A binder for this site on a YCII-related domain-containing protein had to deal with mixed chemistry. Nonpolar side chains and proline rings, which offer little to hydrogen-bond with, lay beside positively charged arginines and a short loop with polar backbone groups. Covering such a surface means displacing water without leaving charges or polar groups unpaired.

The target sequence was: MKYVLYYQSAPDVLEKAPIHGPAHRAYWREFLKNGSLLMIGPFANPEEGAMGIFTTREAAEAFAKEDPFVLNGVVTNWLVREWCECVIPE

The starting binder, a nanobody, was: QVKLEESGGGLVQAGGSLRLSCAASERPSSSSYTAWFRQAPGAEREFVAVISWGGDFTYYADSVKGRFTISRDNAKVTVYLQMNNLKREDTAVYFCAVLQDLWDIRKPSDDTYWGQGTQVTVSS

Computed backbone of the complex, before any changes:
Amino acid sequence: MKYVLYYQSAPDVLEKAPIHGPAHRAYWREFLKNGSLLMIGPFANPEEGAMGIFTTREAAEAFAKEDPFVLNGVVTNWLVREWCECVIPE
Amino acid sequence: QVKLEESGGGLVQAGGSLRLSCAASERPSSSSYTAWFRQAPGAEREFVAVISWGGDFTYYADSVKGRFTISRDNAKVTVYLQMNNLKREDTAVYFCAVLQDLWDIRKPSDDTYWGQGTQVTVSS
């Protein structure tokens, strides 16, 4: 069971995201270090949004609430979905 | 270590065209982006164009939109910059870069891989 954080990009994401990118990267690196964040990144076209994969709903929501991209309007909305992932063989 | 080698620079008259190539020594990570930057004498290095690993997303600086086209080969080891309708203000050293984060296009991080640069000179 994983928790997927979805971001909706602002219409001007391509102008705003580079400005706040360094703070956003430092922020998600902390969640990666503590093991609550598993994977993160935008879709190949960032205007389509972004997602992060978390181990708990609480971590996903805490992440979104203080993310520099949320605080600075790089993304306009977020939500968390519970994801029942299938096991993929090694 | 990915090593990048630019080629295709040179002297061209205003209104002319050039095609730059950036060859990587090995295929970059599928989570990376490849970009072109340029630096005019006495200026800071500035973003020109970027392409996603798969090629589905491209993005350009306003100063080059409609004139420059970034593309890549099927093997994901070579990226091209087709430069049309060249202007004197396009004169610069052009650098190929592999970015670990798309948002580094404004200010590249220390994790960025750089080529040696290729000179483009546009004469009147």

Every structure and effect described here was computed, not measured. Numbering runs sequentially along each chain and follows no antibody scheme.

At the start, the binder's second variable loop, CDR2, laid F57 against target L14, A44, N45 and P46, with Y59 also on L14. In CDR3, W103 covered target L14, A17, P18, P46 and F69, while L102 met P46 and R106 met P18. Binder D101 and D104 formed salt bridges with target R25, and D111 with R29. Each mutant was compared with the template, the best design up to that point, beginning with this one.

Following Y to V at position 33 and D to K at position 104, the complex showed severely impaired predicted binding. Y33, in CDR1, had only grazed target P42, F43 and A44, whereas D104 had paired with R25. The mutant had no reliable placement on the target. Lysine facing arginine could have caused repulsion, although the two edits were not separated.

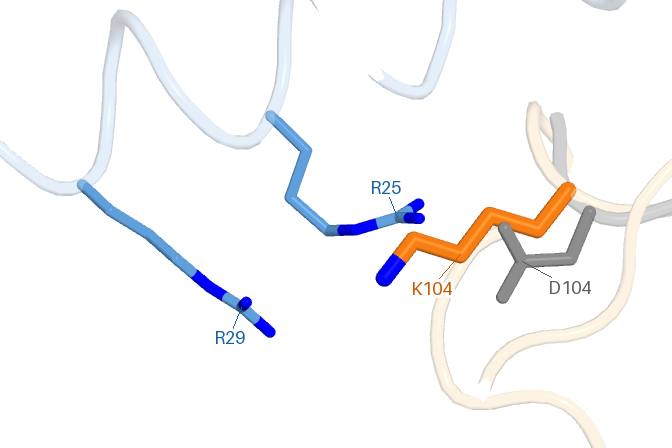
D to K at position 104 near target R25 and R29, overlaid on the template's pose, with the old side chain gray, the new one orange and target residues blue. Each close-up shows one of several predicted models, with close polar atoms joined by dashes; the description keeps to bonds found in a majority of the models.

Engineered into the template, F to R at position 57 loosened predicted binding. The phenyl ring had rested on target L14 and the stretch from A44 to P46. With arginine, no dependable pose emerged, perhaps because a flexible, charged side chain replaced that flat nonpolar face poorly.

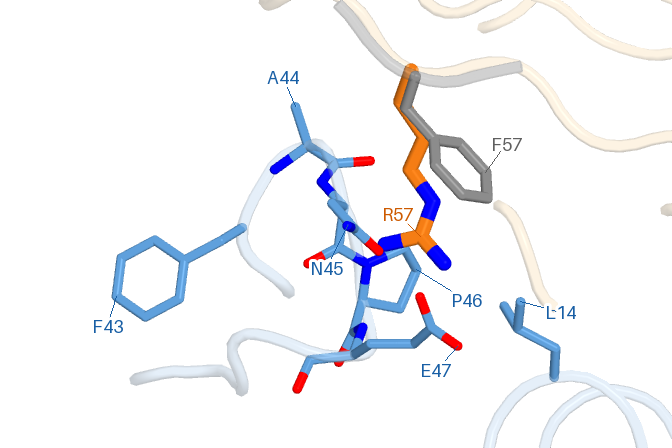
F to R at position 57, overlaid on the template's pose beside target L14, A44, N45 and P46.

The next mutant combined Y to F at position 33 with D to E at position 101. Relative to the template, its predicted affinity was lowered. Both edits were conservative: one removed a hydroxyl at the interface's edge, and the other lengthened an acid paired with target R25. Yet the binding arrangement became uncertain, and the earlier contacts did not reveal why.

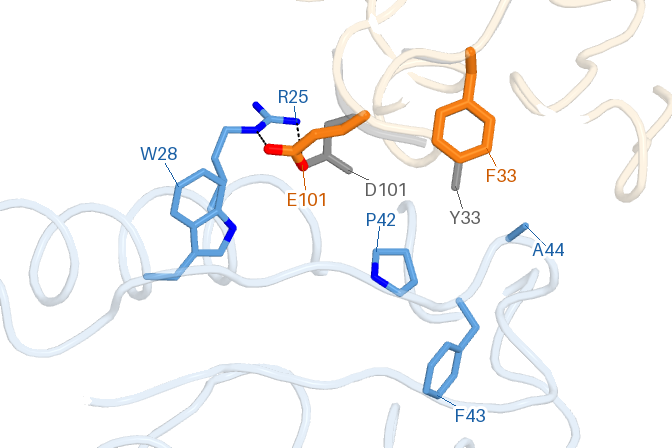
D to E at position 101 and Y to F at position 33, with target R25, W28, P42 and A44.

Here is what D to K at position 101 and L to W at position 102 did to the binder: they sharply lowered predicted affinity. The first reversed a charge facing target R25, and the second added bulk where leucine had met P46. Repulsion or crowding might explain why the model could not settle on a complex.

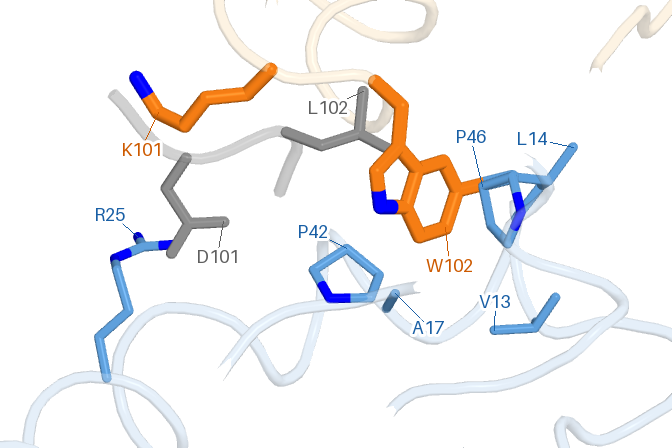
L to W at position 102 and D to K at position 101, with target L14, R25, P42 and P46.

Predicted binding after F to Q at position 57 and W to K at position 103 was far worse than the template's. Both aromatic rings had covered the nonpolar surface around target L14 and P46. Polar replacements probably gained less from burial there, and no trustworthy pose remained.

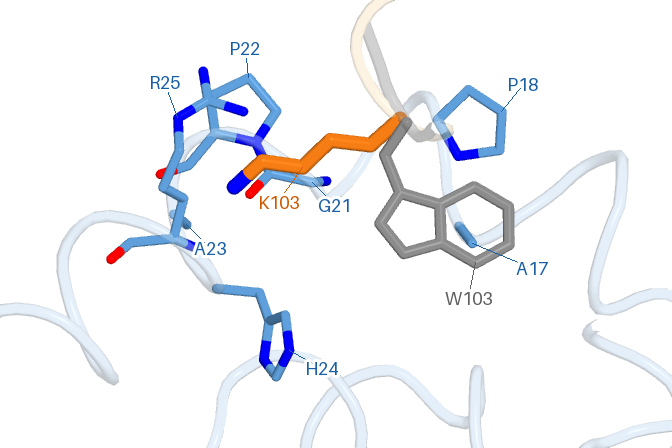
W to K at position 103, overlaid on the template's pose near target A17, P18, G21 and R25.

As for Y to R at position 59 with D to S at position 101, the binder was predicted to bind worse. It gave up a ring on target L14 and a charge partner for R25. Either loss could have mattered, but the pose was too uncertain to read new contacts.

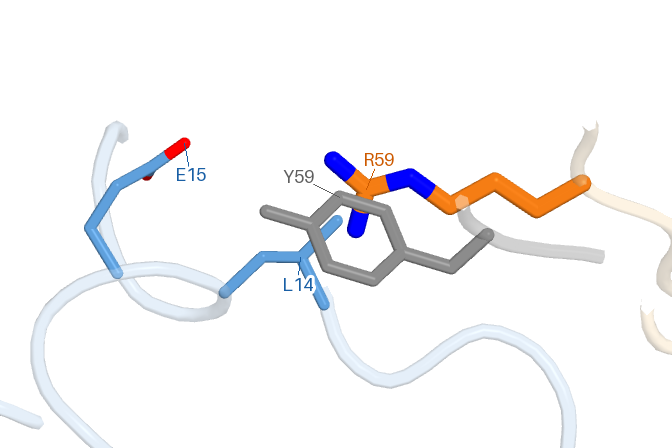
Y to R at position 59, with target L14 and E15.

Following F to N at position 57 and D to V at position 101, modelled binding was greatly impaired. The chemistry seemed mismatched at both places, with a small polar amide replacing the ring near target L14 and P46, and a nonpolar group replacing the acid beside R25. Again, no firm placement was found.

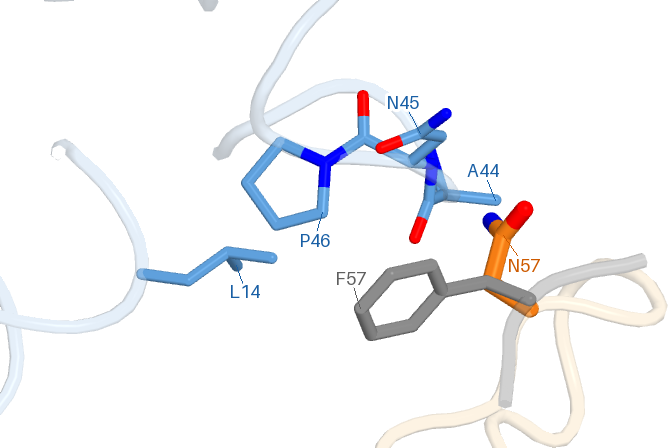
F to N at position 57, overlaid on the template's pose near target L14, A44, N45 and P46.

Introduced together, Y to D at position 59 and I to L at position 105 roughly preserved predicted binding. D59 only brushed target L14, while L105 settled against P46, where isoleucine had skimmed P18. Binder Y33 gained a hydrogen bond to the backbone of target A44, L102 shifted from P46 to P42, W103 left P18, and D104 traded its R25 salt bridge for contact with P18. Gains and losses apparently balanced, and the template was kept.

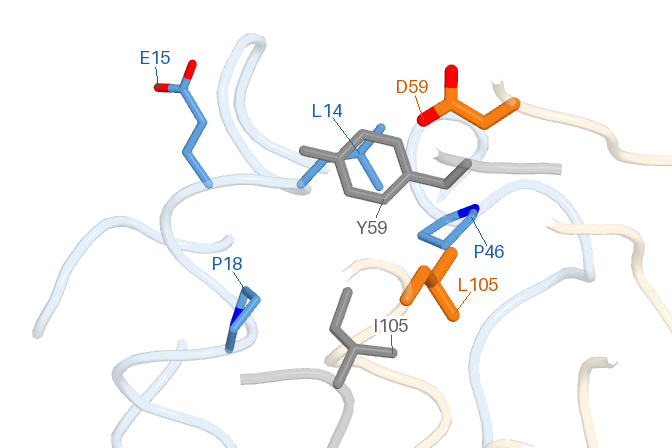
Y to D at position 59 and I to L at position 105, with target L14, E15, P18 and P46.

Another mutant carried F to P at position 57, and its predicted affinity was lowered. Proline is nonpolar, but it has little reach and constrains the backbone. It probably could not span target L14 and P46 as phenylalanine had, and the binder's position became unclear.

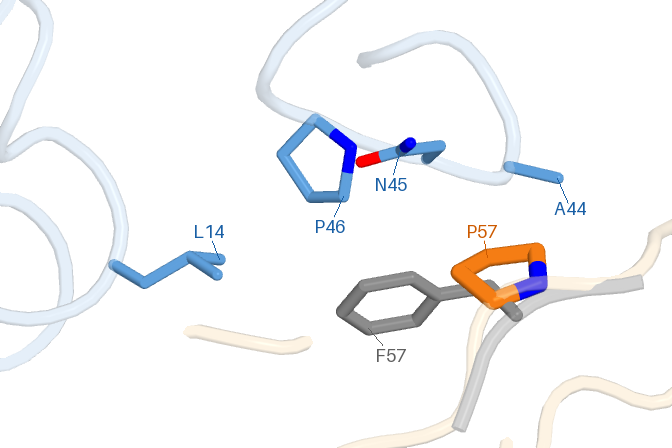
F to P at position 57, overlaid on the template's pose beside target L14, A44, N45 and P46.

Here is what S to N at position 52 did: it raised predicted affinity. This CDR2 serine had scarcely reached target A44, whereas the longer asparagine hydrogen-bonded to that residue's backbone. The bond seemed to outweigh the loss of binder F57's contact with A44. This mutant became the template.

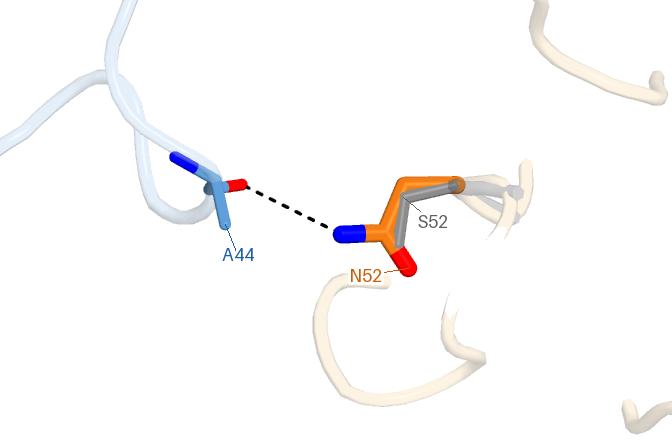
S to N at position 52, with target A44.

Predicted binding after R to K at position 106 was on par with the template's. Both side chains lay against target P18, suggesting that their shared hydrocarbon stem mattered more than the type of charged tip. R106 was retained.

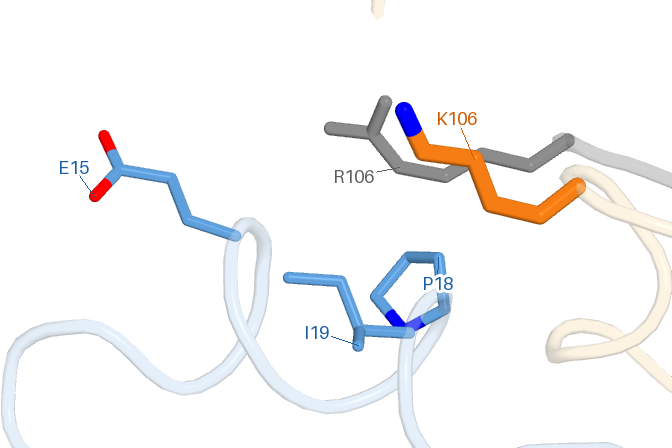
R to K at position 106, with target E15, P18 and I19.

As for F to L at position 57 with Y to W at position 59, the binder ended up far worse in the prediction. F57 had covered target L14 and P46, and Y59 had also met L14. The replacements were hydrophobic too, yet gave no reliable pose, hinting that shape mattered at one or both positions.

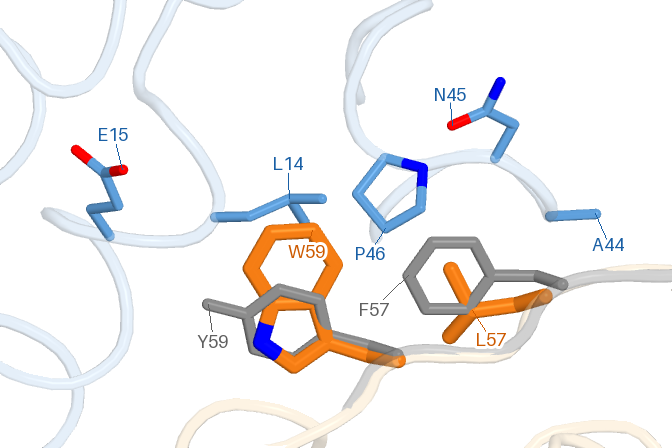
F to L at position 57 and Y to W at position 59, overlaid on the template's pose near target L14, E15 and P46.

Following D to F at position 104 and S to A at position 109, the complex showed greatly improved predicted binding. F104 gave up the salt bridge to target R25 and instead lay across G21, P22 and R25. Glycine leaves room for a ring to approach a helix, and proline and arginine both offer surfaces to stack on. Binder D111 picked up a salt bridge with R25, while L102 left P46. Position 109 only grazed R25 before and after, making F104 the likelier cause. Both edits entered the template.

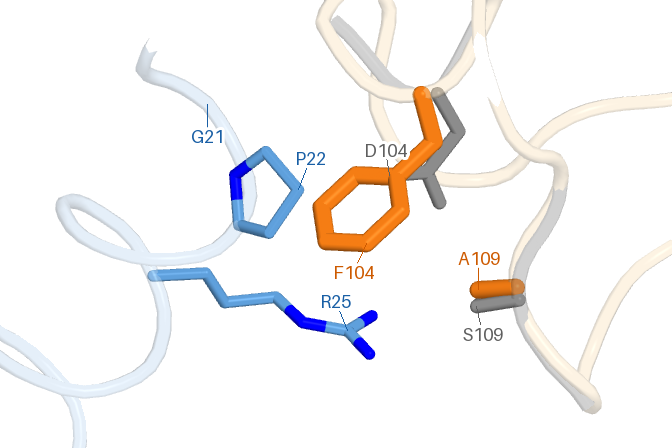
D to F at position 104 and S to A at position 109, with target G21, P22 and R25.

Engineered into this template, the reversal N to S at position 52 loosened predicted binding. Here N52 had only lightly touched target A44, and serine lost steady contact altogether. Binder F57 regained A44 and N45, and L102 regained P46, without compensating. Asparagine was thus favored in both backgrounds, though its hydrogen bond could not be the whole explanation.

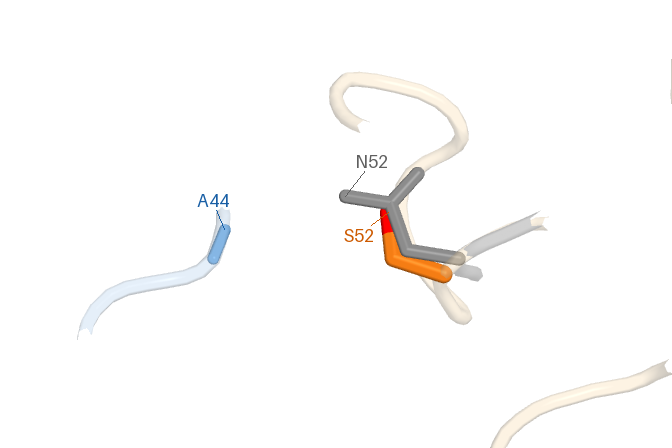
N to S at position 52, with target A44.

A further mutant paired D to E at position 56 with F to D at position 104. Its predicted affinity was lowered relative to the template. Neither acid at 56 made lasting contact with the target. D104 recovered its salt bridge to target R25 and L102 returned to P46, but the ring's cover over G21 and P22 was gone. Since A109 remained, this supported F104 as a source of the earlier gain, though the edit at 56 might also have contributed to the drop.

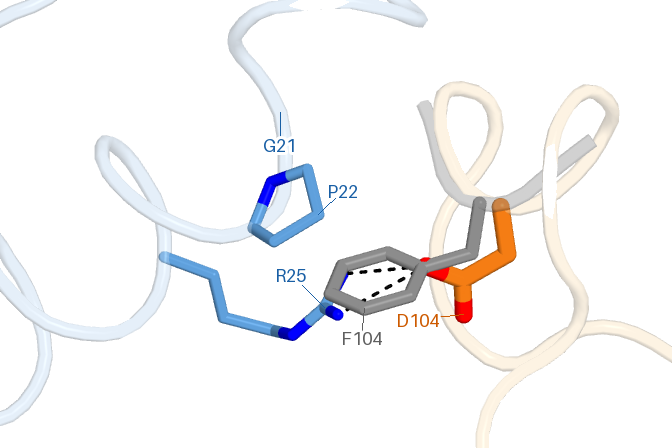
F to D at position 104, with target G21, P22 and R25.

Here is what Y to R at position 59 did on its own: it lowered predicted affinity. In this template, tyrosine both leaned on target L14 and hydrogen-bonded to its backbone. Arginine did the same, so the contacts left the loss unexplained.

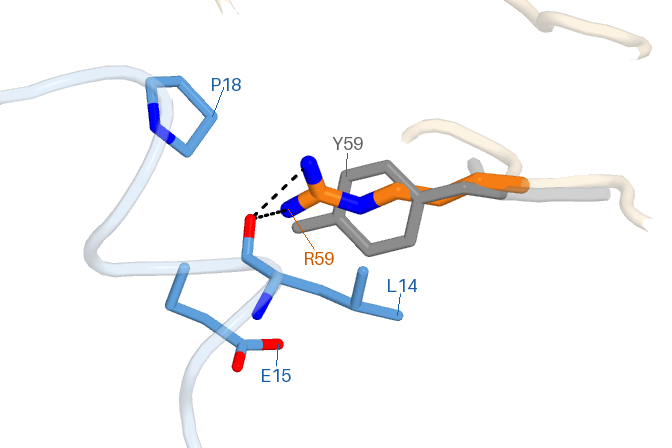
Y to R at position 59, with target L14, E15 and P18.

Predicted binding after Y to Q at position 33 and N to T at position 52 was much worse than the template's. Q33 lost tyrosine's light touch on target P42, while T52 still skimmed A44. Binder F57 moved off target L14 toward A44 and N45, and W103 left L14 and P18 while gaining P42. These peripheral positions may therefore have helped to seat the central rings.

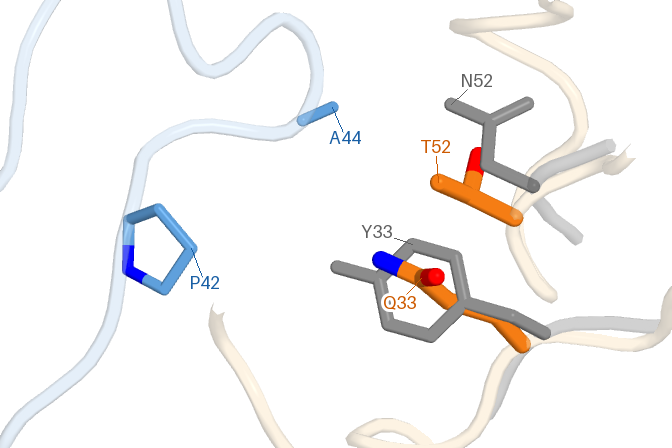
N to T at position 52 and Y to Q at position 33, with target P42 and A44.

As for W to F at position 103, the binder was predicted to bind far worse. Tryptophan had spanned target L14, A17, P18, P46 and F69, and phenylalanine yielded no convincing pose. With no other edit involved, aromatic character alone appeared insufficient, probably because this spot needed the larger double ring.

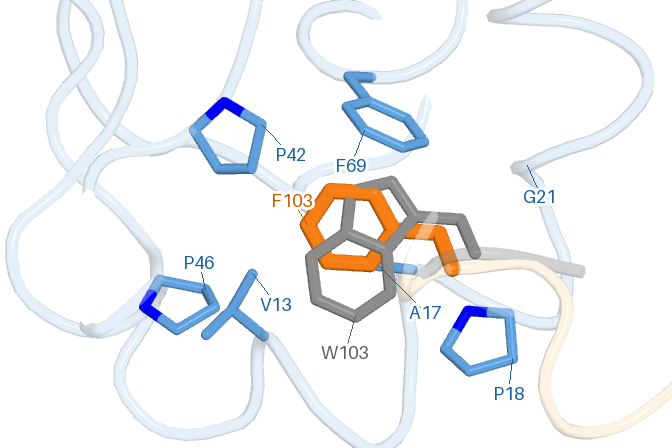
W to F at position 103, with target A17, P18, P46 and F69.

Following K to F at position 107, the complex showed improved predicted binding. The CDR3 lysine had made no lasting contact, whereas phenylalanine rested on target I19 and P22. It probably helped by burying more of the nonpolar helix surface next to binder F104. The edit was kept.

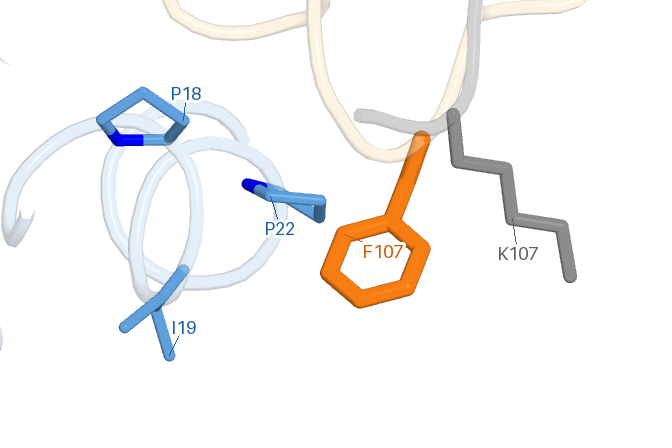
K to F at position 107, with target P18, I19 and P22.

That mutant was the best overall, with a confidently modelled interface and predicted binding far better than at the start. It carried S to N at position 52, D to F at position 104, K to F at position 107 and S to A at position 109.

The final sequence was: QVKLEESGGGLVQAGGSLRLSCAASERPSSSSYTAWFRQAPGAEREFVAVINWGGDFTYYADSVKGRFTISRDNAKVTVYLQMNNLKREDTAVYFCAVLQDLWFIRFPADDTYWGQGTQVTVSS

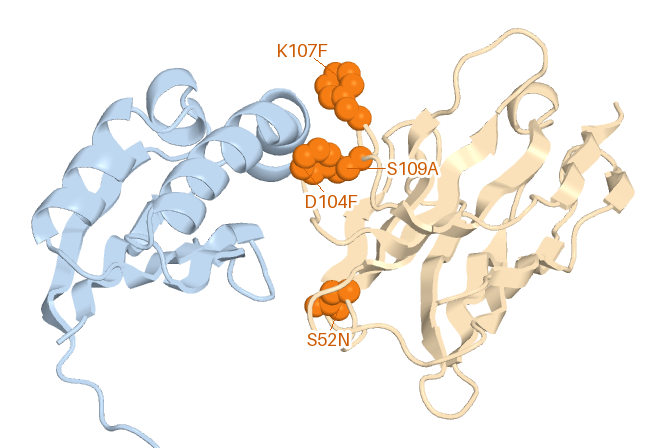
The whole final complex, with the target pale blue, the binder pale orange and side chains that differ from the start shown as orange spheres.

For this target, the predictions favored broad aromatic cover of the nonpolar surface. On the binder, that meant tryptophan at 103 across target L14, A17, P18, P46 and F69, phenylalanine at 57 on L14 and P46, and tyrosine at 59 on L14. Phenylalanines at 104 and 107 extended the cover over target I19, G21, P22 and R25, supported by I105 on P18 and a long side chain, arginine or lysine, at 106. Asparagine was preferred to serine at 52, beside the target's A44 loop, and D111 supplied the final design's charge partner for R25.

The predictions disfavored replacing F57, shrinking W103, placing arginine at 59 or bringing lysine next to target R25. Mutants that changed Y33 or D101 also fared worse, though always alongside another edit. Nor was a salt bridge always worth keeping: at position 104, the models favored a ring that covered the helix over an acid that paired with its arginine.